# Substitutions in a minibinder against a Pseudomonas ATP-dependent zinc protease

The binder covered a patch of strands and adjoining loops on its target, an ATP-dependent zinc protease from Pseudomonas. This surface mixed nonpolar side chains with charges of both signs. All structures and binding effects described here were computed, not measured.

Target sequence: MKRFGNVMLGVALSLLLPPLSYSAPLNQTLGWEEQGTLVPDMTPVKVQLDTGAENSTLAAENIVPFDKGDEKWVRFVLQVPKGITGALVNVPFEQKIVRTEKAKGVIGSNHRQVVKMSLCLGNQIYQEEFGLKSPGKKGYNVSLGRSSLQHIALVDASRTNTVKPSCSEPAAKPTS

Starting binder, 64 residues: DEEEDEEDEEEEMEMAMKYMDAARKKYPDTLVRLWQDLEDGKWYLRVGGQLYRWNKKDRAFYKV

This is the structural model for those sequences.
Amino acid sequence: MKRFGNVMLGVALSLLLPPLSYSAPLNQTLGWEEQGTLVPDMTPVKVQLDTGAENSTLAAENIVPFDKGDEKWVRFVLQVPKGITGALVNVPFEQKIVRTEKAKGVIGSNHRQVVKMSLCLGNQIYQEEFGLKSPGKKGYNVSLGRSSLQHIALVDASRTNTVKPSCSEPAAKPTS
Amino acid sequence: DEEEDEEDEEEEMEMAMKYMDAARKKYPDTLVRLWQDLEDGKWYLRVGGQLYRWNKKDRAFYKV
């Protein structure tokens, strides 16, 4: 009889540790055009995922900066369909200005107020910074640039409208 | 006095937004939506299942 042998130790424990780096997965692949909503009122928006742009933009009308005490704020309006009928409605917003940025590709000096907005894509909510701009003819409310896309999704250039916004309420969970 | 109409419309929007903000504070678990319908030019506030319409004279929302 005897005793010992030492207990086999330690090997199985090291196999149970997950790598920390996997906690940032790019599991979501989206089309280059998607439907989304703005939180908390679930305003429907048409979203372009534009890997050719650096910064994200929000197409708005009646963009009016104003002072609120020592803070700079902006009031603006999104024009969106009311529902399936396609009748348009004005949805108003007030947001704190995060910064002002220069717009490229226009003759002269153009500036955009940048605001934070929470966007639902699929079942996730993303808080992103958007430069406010006048609407274009393509009808996108939201254009996501690389500054947003780098932590949101891979973009499938062959697909559109792959998800429907399904974020929970009131359990809207900010990513920040 | 059509030029006063633009100032009144901006003030109307600001007041309507204050009602929306108050409704969100009072009912944080309820969907609250504010919009201006472009067909009739009127402001609407929805708090869950209840619809309200802005009355310019009274400067308040009333049930529809």

In the starting model, the binder's first helix lay across target Arg75, Pro92, Phe93 and Glu94. Its first strand made a backbone hydrogen bond from Gln36 to target Asn90, and the following loop reached target Gln79, Leu88 and Val89. Binder Arg24, Leu31 and Arg33 gathered around target Asp41. Each variant was built on the running best, initially this design, and substitutions always refer to the binder.

## 1. Lys18Arg

With Lys18Arg in place, predicted binding was stronger than for the starting design. Lys18, in the first helix, had no lasting contact. Arginine formed a salt bridge with target Glu94, while binder Met17 gained contact with target Arg75. These gains apparently outweighed the positive charge placed near Arg75, and the variant became the running best.

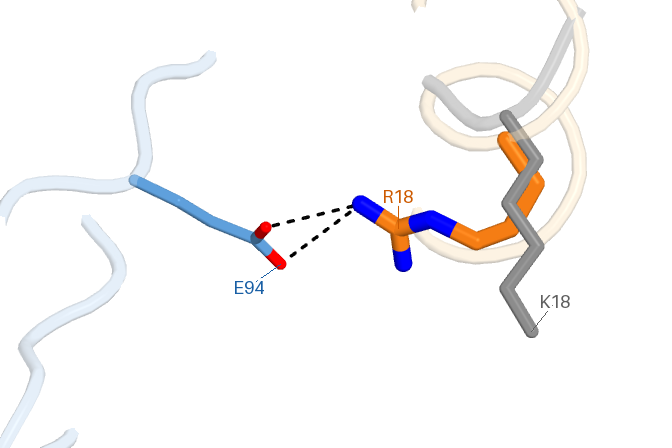
Lys18Arg beside target Glu94, with the old side chain gray, the new one orange and the target blue. Each close-up shows one of several predicted models, with close polar atoms joined by dashes; only those that persist from model to model count as bonds in the text.

## 2. Arg33Asn+Leu38Gln

Had Arg33Asn+Leu38Gln been adopted, the model indicated, the target would have been held far more weakly. Asn33 preserved the first strand's hydrogen bond to the backbone of target Asp41, but binder Arg24 lost its salt bridge there. In the loop, Gln38 hydrogen-bonded to target Asn90 but gave up leucine's contact with Gln79. Lost charge pairing and a polar group beside target Leu88 and Val89 could both have contributed.

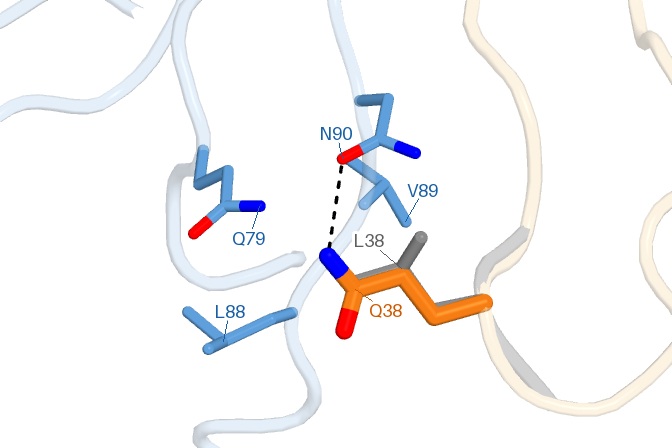
Leu38Gln with target Gln79, Leu88, Val89 and Asn90.

## 3. Arg24Gln+Asp37Arg

Arg24Gln+Asp37Arg left the binder's predicted hold much looser than that of the running best. Neutral Gln24, in the first helix, lost the salt bridge to target Asp41, and binder Leu31 also slipped off that residue. On the first strand, Asp37 had grazed target Lys82 and Val89, while Arg37 only brushed Leu88 and Val89. The missing bridge was a plausible cause, though reversing a charge near Lys82 might also have hurt.

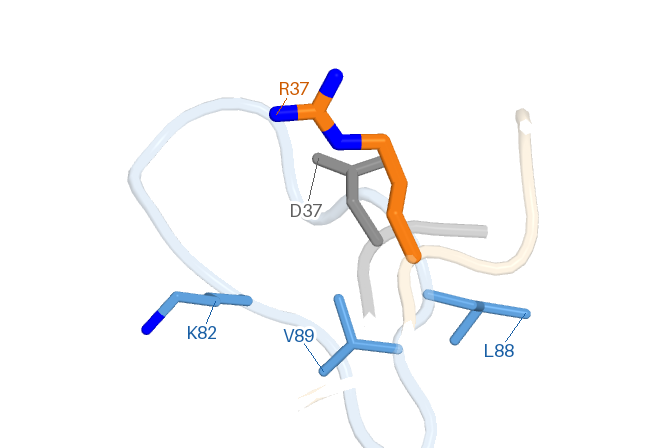
Asp37Arg with target Lys82, Leu88 and Val89.

## 4. Leu31Met+Arg33Leu

With Leu31Met+Arg33Leu, computed binding was weaker than for the running best. Loop residue Leu31 had rested against target Asp41, whereas methionine found no stable partner. Leu33 touched Asp41, but its hydrocarbon side chain could not replace arginine's hydrogen bond to the backbone. Either loss could have explained the decline.

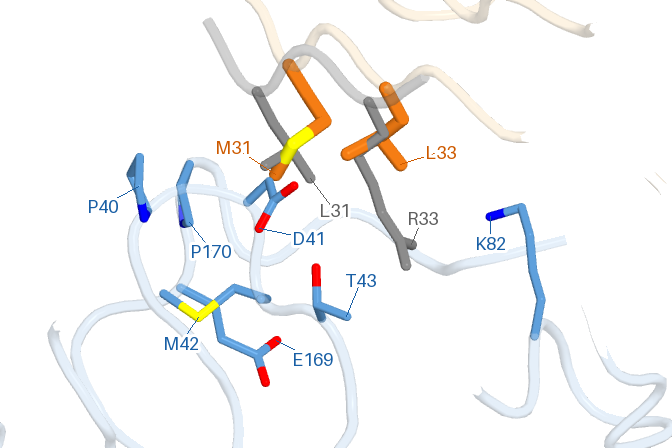
Leu31Met+Arg33Leu near target Pro40, Asp41 and Met42.

## 5. Leu34Trp+Trp43Leu

Under Leu34Trp+Trp43Leu, the target was expected to be held far more weakly, and no reliable bound arrangement emerged. Leu34 and Trp43, on the binder's first and second strands, had both pressed against target Pro92. The swap preserved their combined composition, suggesting that the placement of bulk around the proline mattered, either for the interface or for the binder's fold.

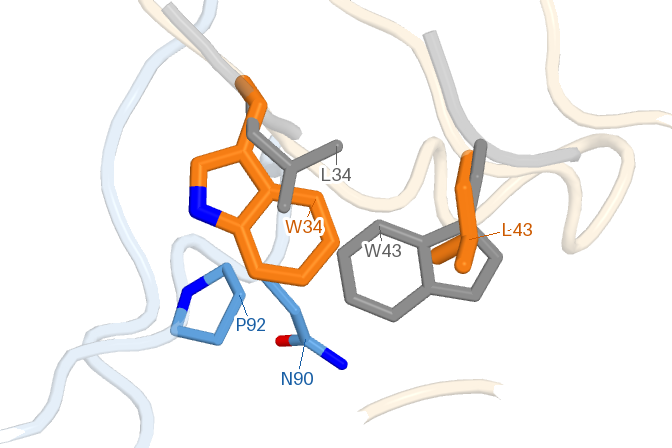
Leu34Trp+Trp43Leu with target Asn90 and Pro92.

## 6. Met17Val

Met17Val greatly loosened the modelled hold on the target. From the first helix, methionine had spanned target Arg75, Pro92, Phe93 and Glu94. Valine reached only Pro92, and binder Glu14 also stopped nestling against Arg75. A short, branched side chain seemed unable to cover the surface that a long, flexible one had followed.

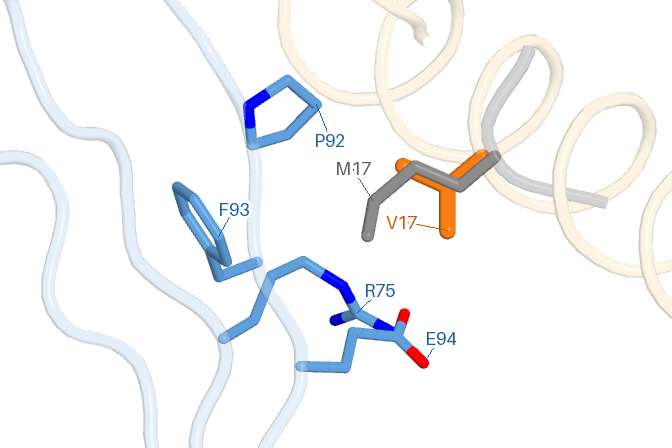
Met17Val with target Arg75, Pro92, Phe93 and Glu94.

## 7. Glu9Gln

With Glu9Gln in place, predicted binding was about the same, and the running best stood. Neither side chain at this first-helix position made persistent contact with the target, which probably explained why removing the charge mattered so little.

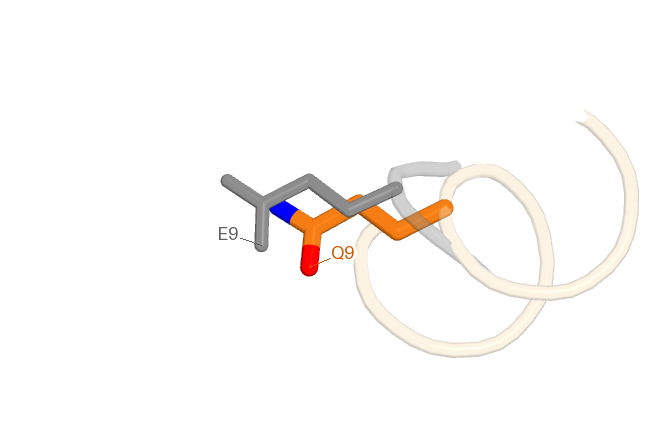
Glu9Gln, with no target residue close enough to be drawn.

## 8. Met13Ala+Arg33Ile

Had Met13Ala+Arg33Ile been kept, the predicted grip would have been much weaker, and the binder could not be placed with confidence. Met13, in the first helix, had covered target Arg75, Val77 and Pro92, while Arg33 had hydrogen-bonded to the Asp41 backbone. Alanine offered little reach and isoleucine no side-chain donor, but their effects could not be separated.

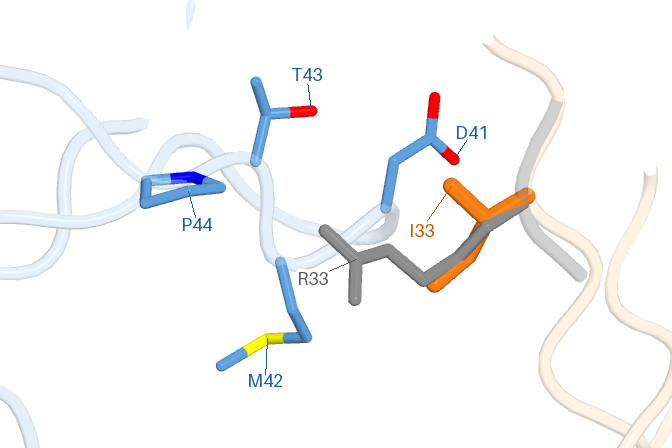
Arg33Ile near target Asp41, Met42, Thr43 and Pro44.

## 9. Leu31Gln

Leu31Gln left the computed hold looser than that of the running best. Glutamine traded leucine's contact with target Asp41 for a hydrogen bond to the backbone of Pro40. A hydrogen bond replaces bonds to water and can yield little net gain, so leucine's fit may have been worth more in this loop.

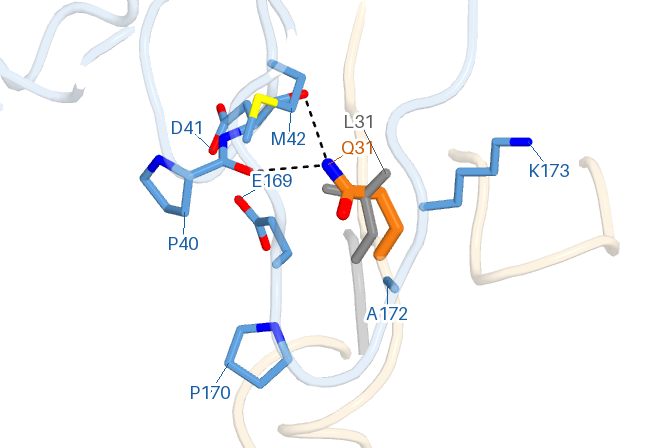
Leu31Gln near target Pro40, Asp41 and Met42.

## 10. Glu10Trp+Met13Tyr

With Glu10Trp+Met13Tyr in the first helix, modelled binding was far weaker. Glu10 had only skimmed target Val64, whereas tryptophan lay against Val64 and Arg75. Tyr13 retained Arg75 and Pro92 and hydrogen-bonded to the backbone of target Phe76 and Phe93, but lost Val77. Elsewhere, binder Met17 lost target Arg75, and binder Arg24 lost its bridge to Asp41. The two rings may have shifted the helix, gaining local contacts at the expense of others.

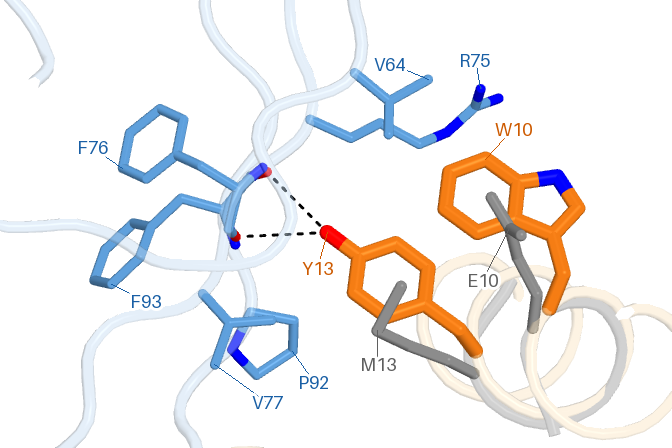
Glu10Trp+Met13Tyr with target Val64, Arg75, Phe76, Val77, Pro92 and Phe93.

## 11. Asp29Gly

Had Asp29Gly been adopted, the target was predicted to be held about equally tightly, so it was not carried forward. This loop aspartate had only grazed target Pro170 and Ala171, and glycine made no regular contact. Those glancing encounters appeared dispensable.

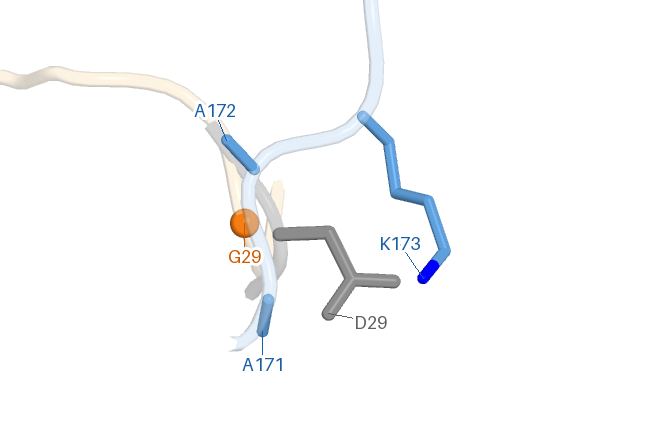
Asp29Gly near target Ala171, Ala172 and Lys173.

## 12. Met17Gln+Arg18Lys

Met17Gln+Arg18Lys left the predicted hold far looser, with no trustworthy model of the complex. It replaced both the methionine spanning target Arg75, Pro92, Phe93 and Glu94 and the arginine paired with Glu94. Lys18 had been the less favorable residue in variant 1, yet the starting design had formed an interface with it. This suggested an additional cost from polar glutamine at position 17.

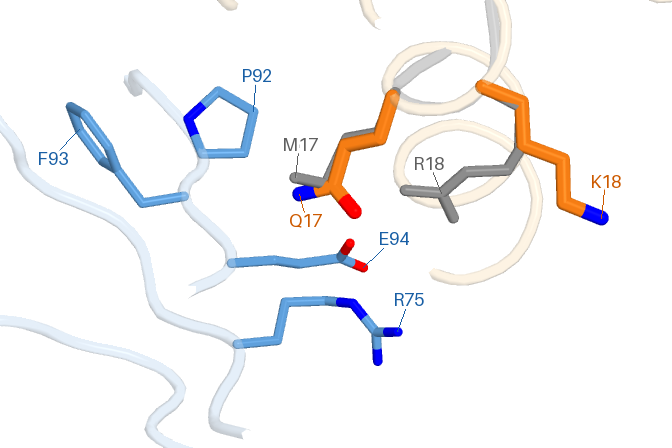
Met17Gln+Arg18Lys laid onto the earlier design's pose, with target Arg75, Pro92, Phe93 and Glu94.

## 13. Glu14Arg

With Glu14Arg in place, expected binding was about level with the running best, which was retained. Glu14, in the first helix, had both leaned on target Arg75 and formed a salt bridge with it. Arginine kept the close contact but brought a like charge. Tolerance of this reversal suggested that the bridge contributed little overall.

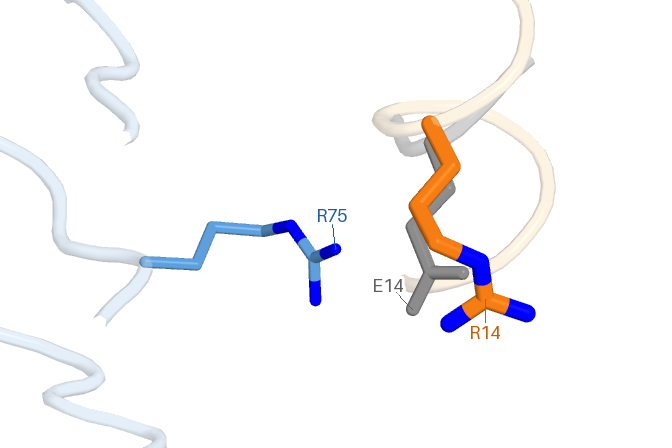
Glu14Arg beside target Arg75.

## 14. Met17Arg

Under Met17Arg, the target was predicted to be held much more weakly, and the binder found no dependable placement. Arginine had the length to replace methionine, but would have brought a charge onto target Pro92 and Phe93, close to Arg75. Together with the valine and glutamine variants, this suggested a need for both reach and nonpolar character.

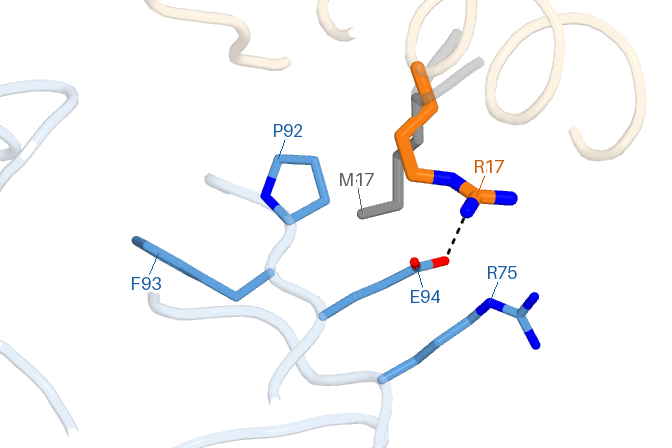
Met17Arg with target Arg75, Pro92, Phe93 and Glu94.

## 15. Glu10Met+Glu14Ala

Glu10Met+Glu14Ala left the computed hold roughly as it was, and was not kept. Met10 settled against target Asn62 and Val64, where glutamate had merely brushed Val64. Ala14 lost the salt bridge and scarcely reached target Arg75. A gain might have offset a loss, or both helix substitutions might have mattered little.

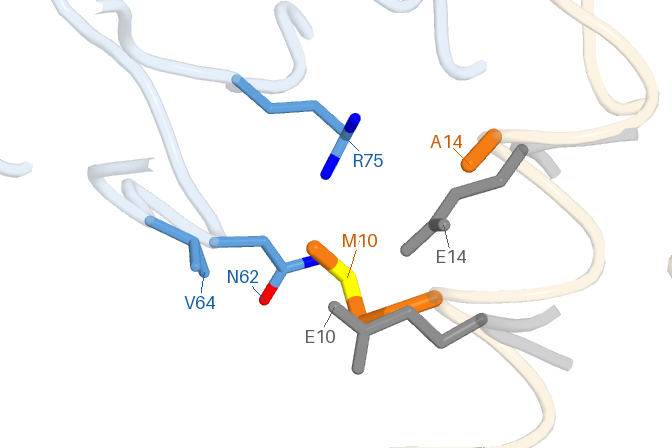
Glu10Met+Glu14Ala with target Asn62, Val64 and Arg75.

## 16. Leu31Phe+Leu38Lys

With Leu31Phe+Leu38Lys in the binder's loops, predicted binding was far weaker than for the running best. Phe31 kept target Asp41 and added Met42. Lys38 lay along target Leu88, Val89 and Asn90, and hydrogen-bonded to Gln79, which leucine had simply touched. These contacts did not explain the drop, although partly burying a charge against nonpolar residues could have been costly.

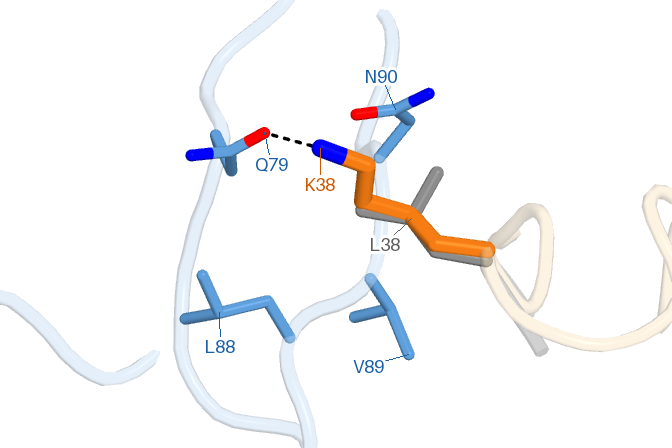
Leu38Lys with target Gln79, Leu88, Val89 and Asn90.

## 17. Glu14Asp+Leu34Phe

Had Glu14Asp+Leu34Phe been adopted, the modelled grip would have been much weaker. The shorter Asp14 lost target Arg75 and sat near the like charge of Glu94, while binder Met17 also lost Arg75. Phe34 still met target Pro92, as leucine had. Since position 14 had already tolerated losing its bridge, repulsion, aspartate's poor helix propensity or crowding by the ring seemed likelier causes.

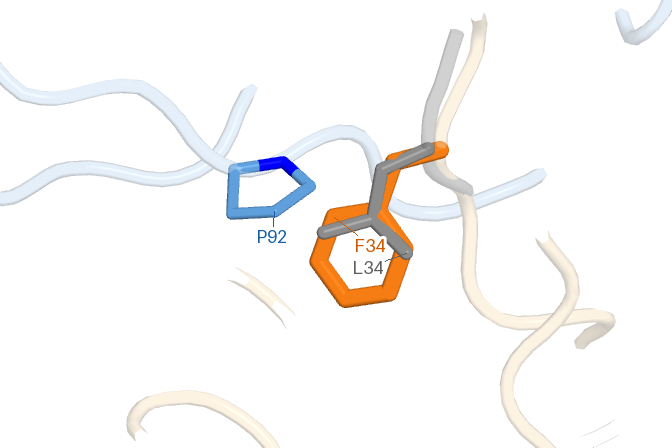
Leu34Phe beside target Pro92.

## 18. Glu14Ile+Met20Arg

Glu14Ile+Met20Arg left the predicted hold tighter, and this variant became the running best. Ile14 gave up the salt bridge but stayed against target Arg75, whose long side chain can accept nonpolar contact. Farther along the helix, Met20 had lacked a consistent partner, whereas arginine donated a hydrogen bond to the backbone of target Pro92. Neither substitution was tried alone, so the gain belonged to the pair.

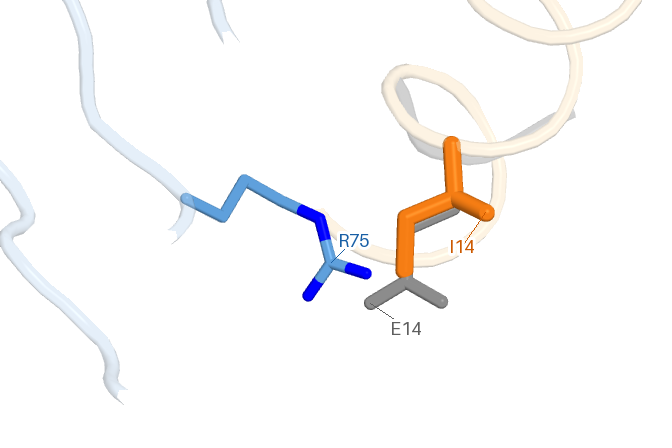
Glu14Ile beside target Arg75.

## 19. Glu39Met

With Glu39Met in place, computed binding was about the same, and the running best was unchanged. Loop residue Glu39 had made only fleeting contact with target Ala87, and methionine established nothing lasting. The added nonpolar surface apparently went unused.

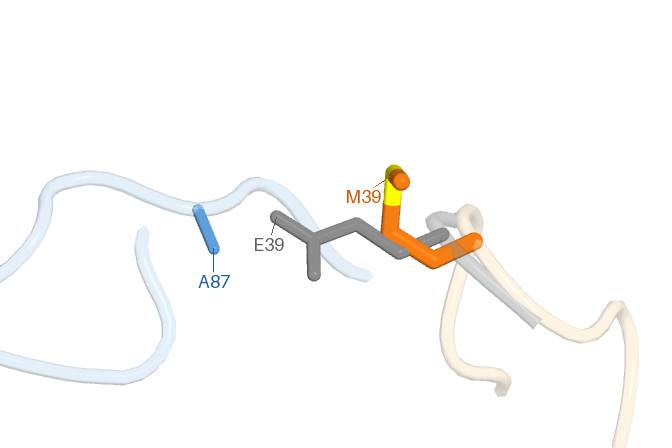
Glu39Met near target Ala87.

## The final design and the target's preferences

The best design was variant 18, carrying Glu14Ile+Lys18Arg+Met20Arg. Its predicted binding was far stronger than at the start, and its interface was modelled with confidence.

Final binder: DEEEDEEDEEEEMIMAMRYRDAARKKYPDTLVRLWQDLEDGKWYLRVGGQLYRWNKKDRAFYKV

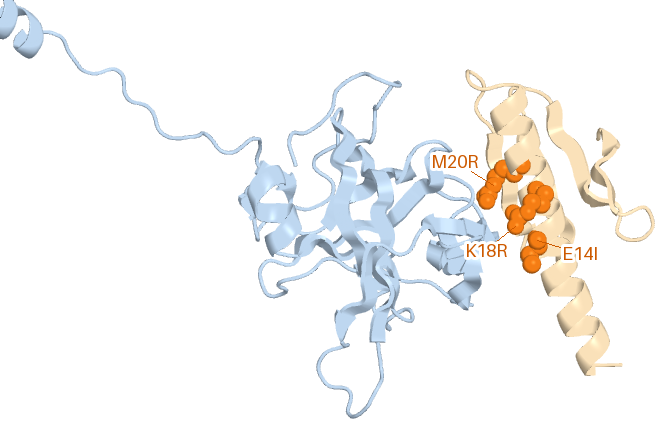
The whole final complex, with the target pale blue, the binder pale orange and side chains that differ from the start as orange spheres.

The predictions favored a nonpolar cluster around target Pro92, made of binder Met13, Met17, Leu34 and Trp43. The evidence was clearest for long, flexible Met17, since the others were changed only in pairs. Leu38 appeared to suit target Leu88 and Val89, beside the backbone pairing of binder Gln36 with target Asn90.

Around this core, the models favored positive side chains facing the target's acids, with Arg18 at Glu94 and Arg24 at Asp41. Near Asp41, they also favored keeping Leu31 and the hydrogen bond from Arg33. Ile14 against target Arg75 and Arg20 at the Pro92 backbone were favored together, and position 14 needed no negative charge. Positions 9, 29 and 39 tolerated the substitutions tried.

The predictions argued against short, polar or charged residues at 17, and against glutamine at 31. Less directly, they discouraged large rings at 10, 13 and 34, aspartate at 14, and polar or charged residues at 38. New hydrogen bonds often failed to improve predicted binding when existing contacts were lost along the way.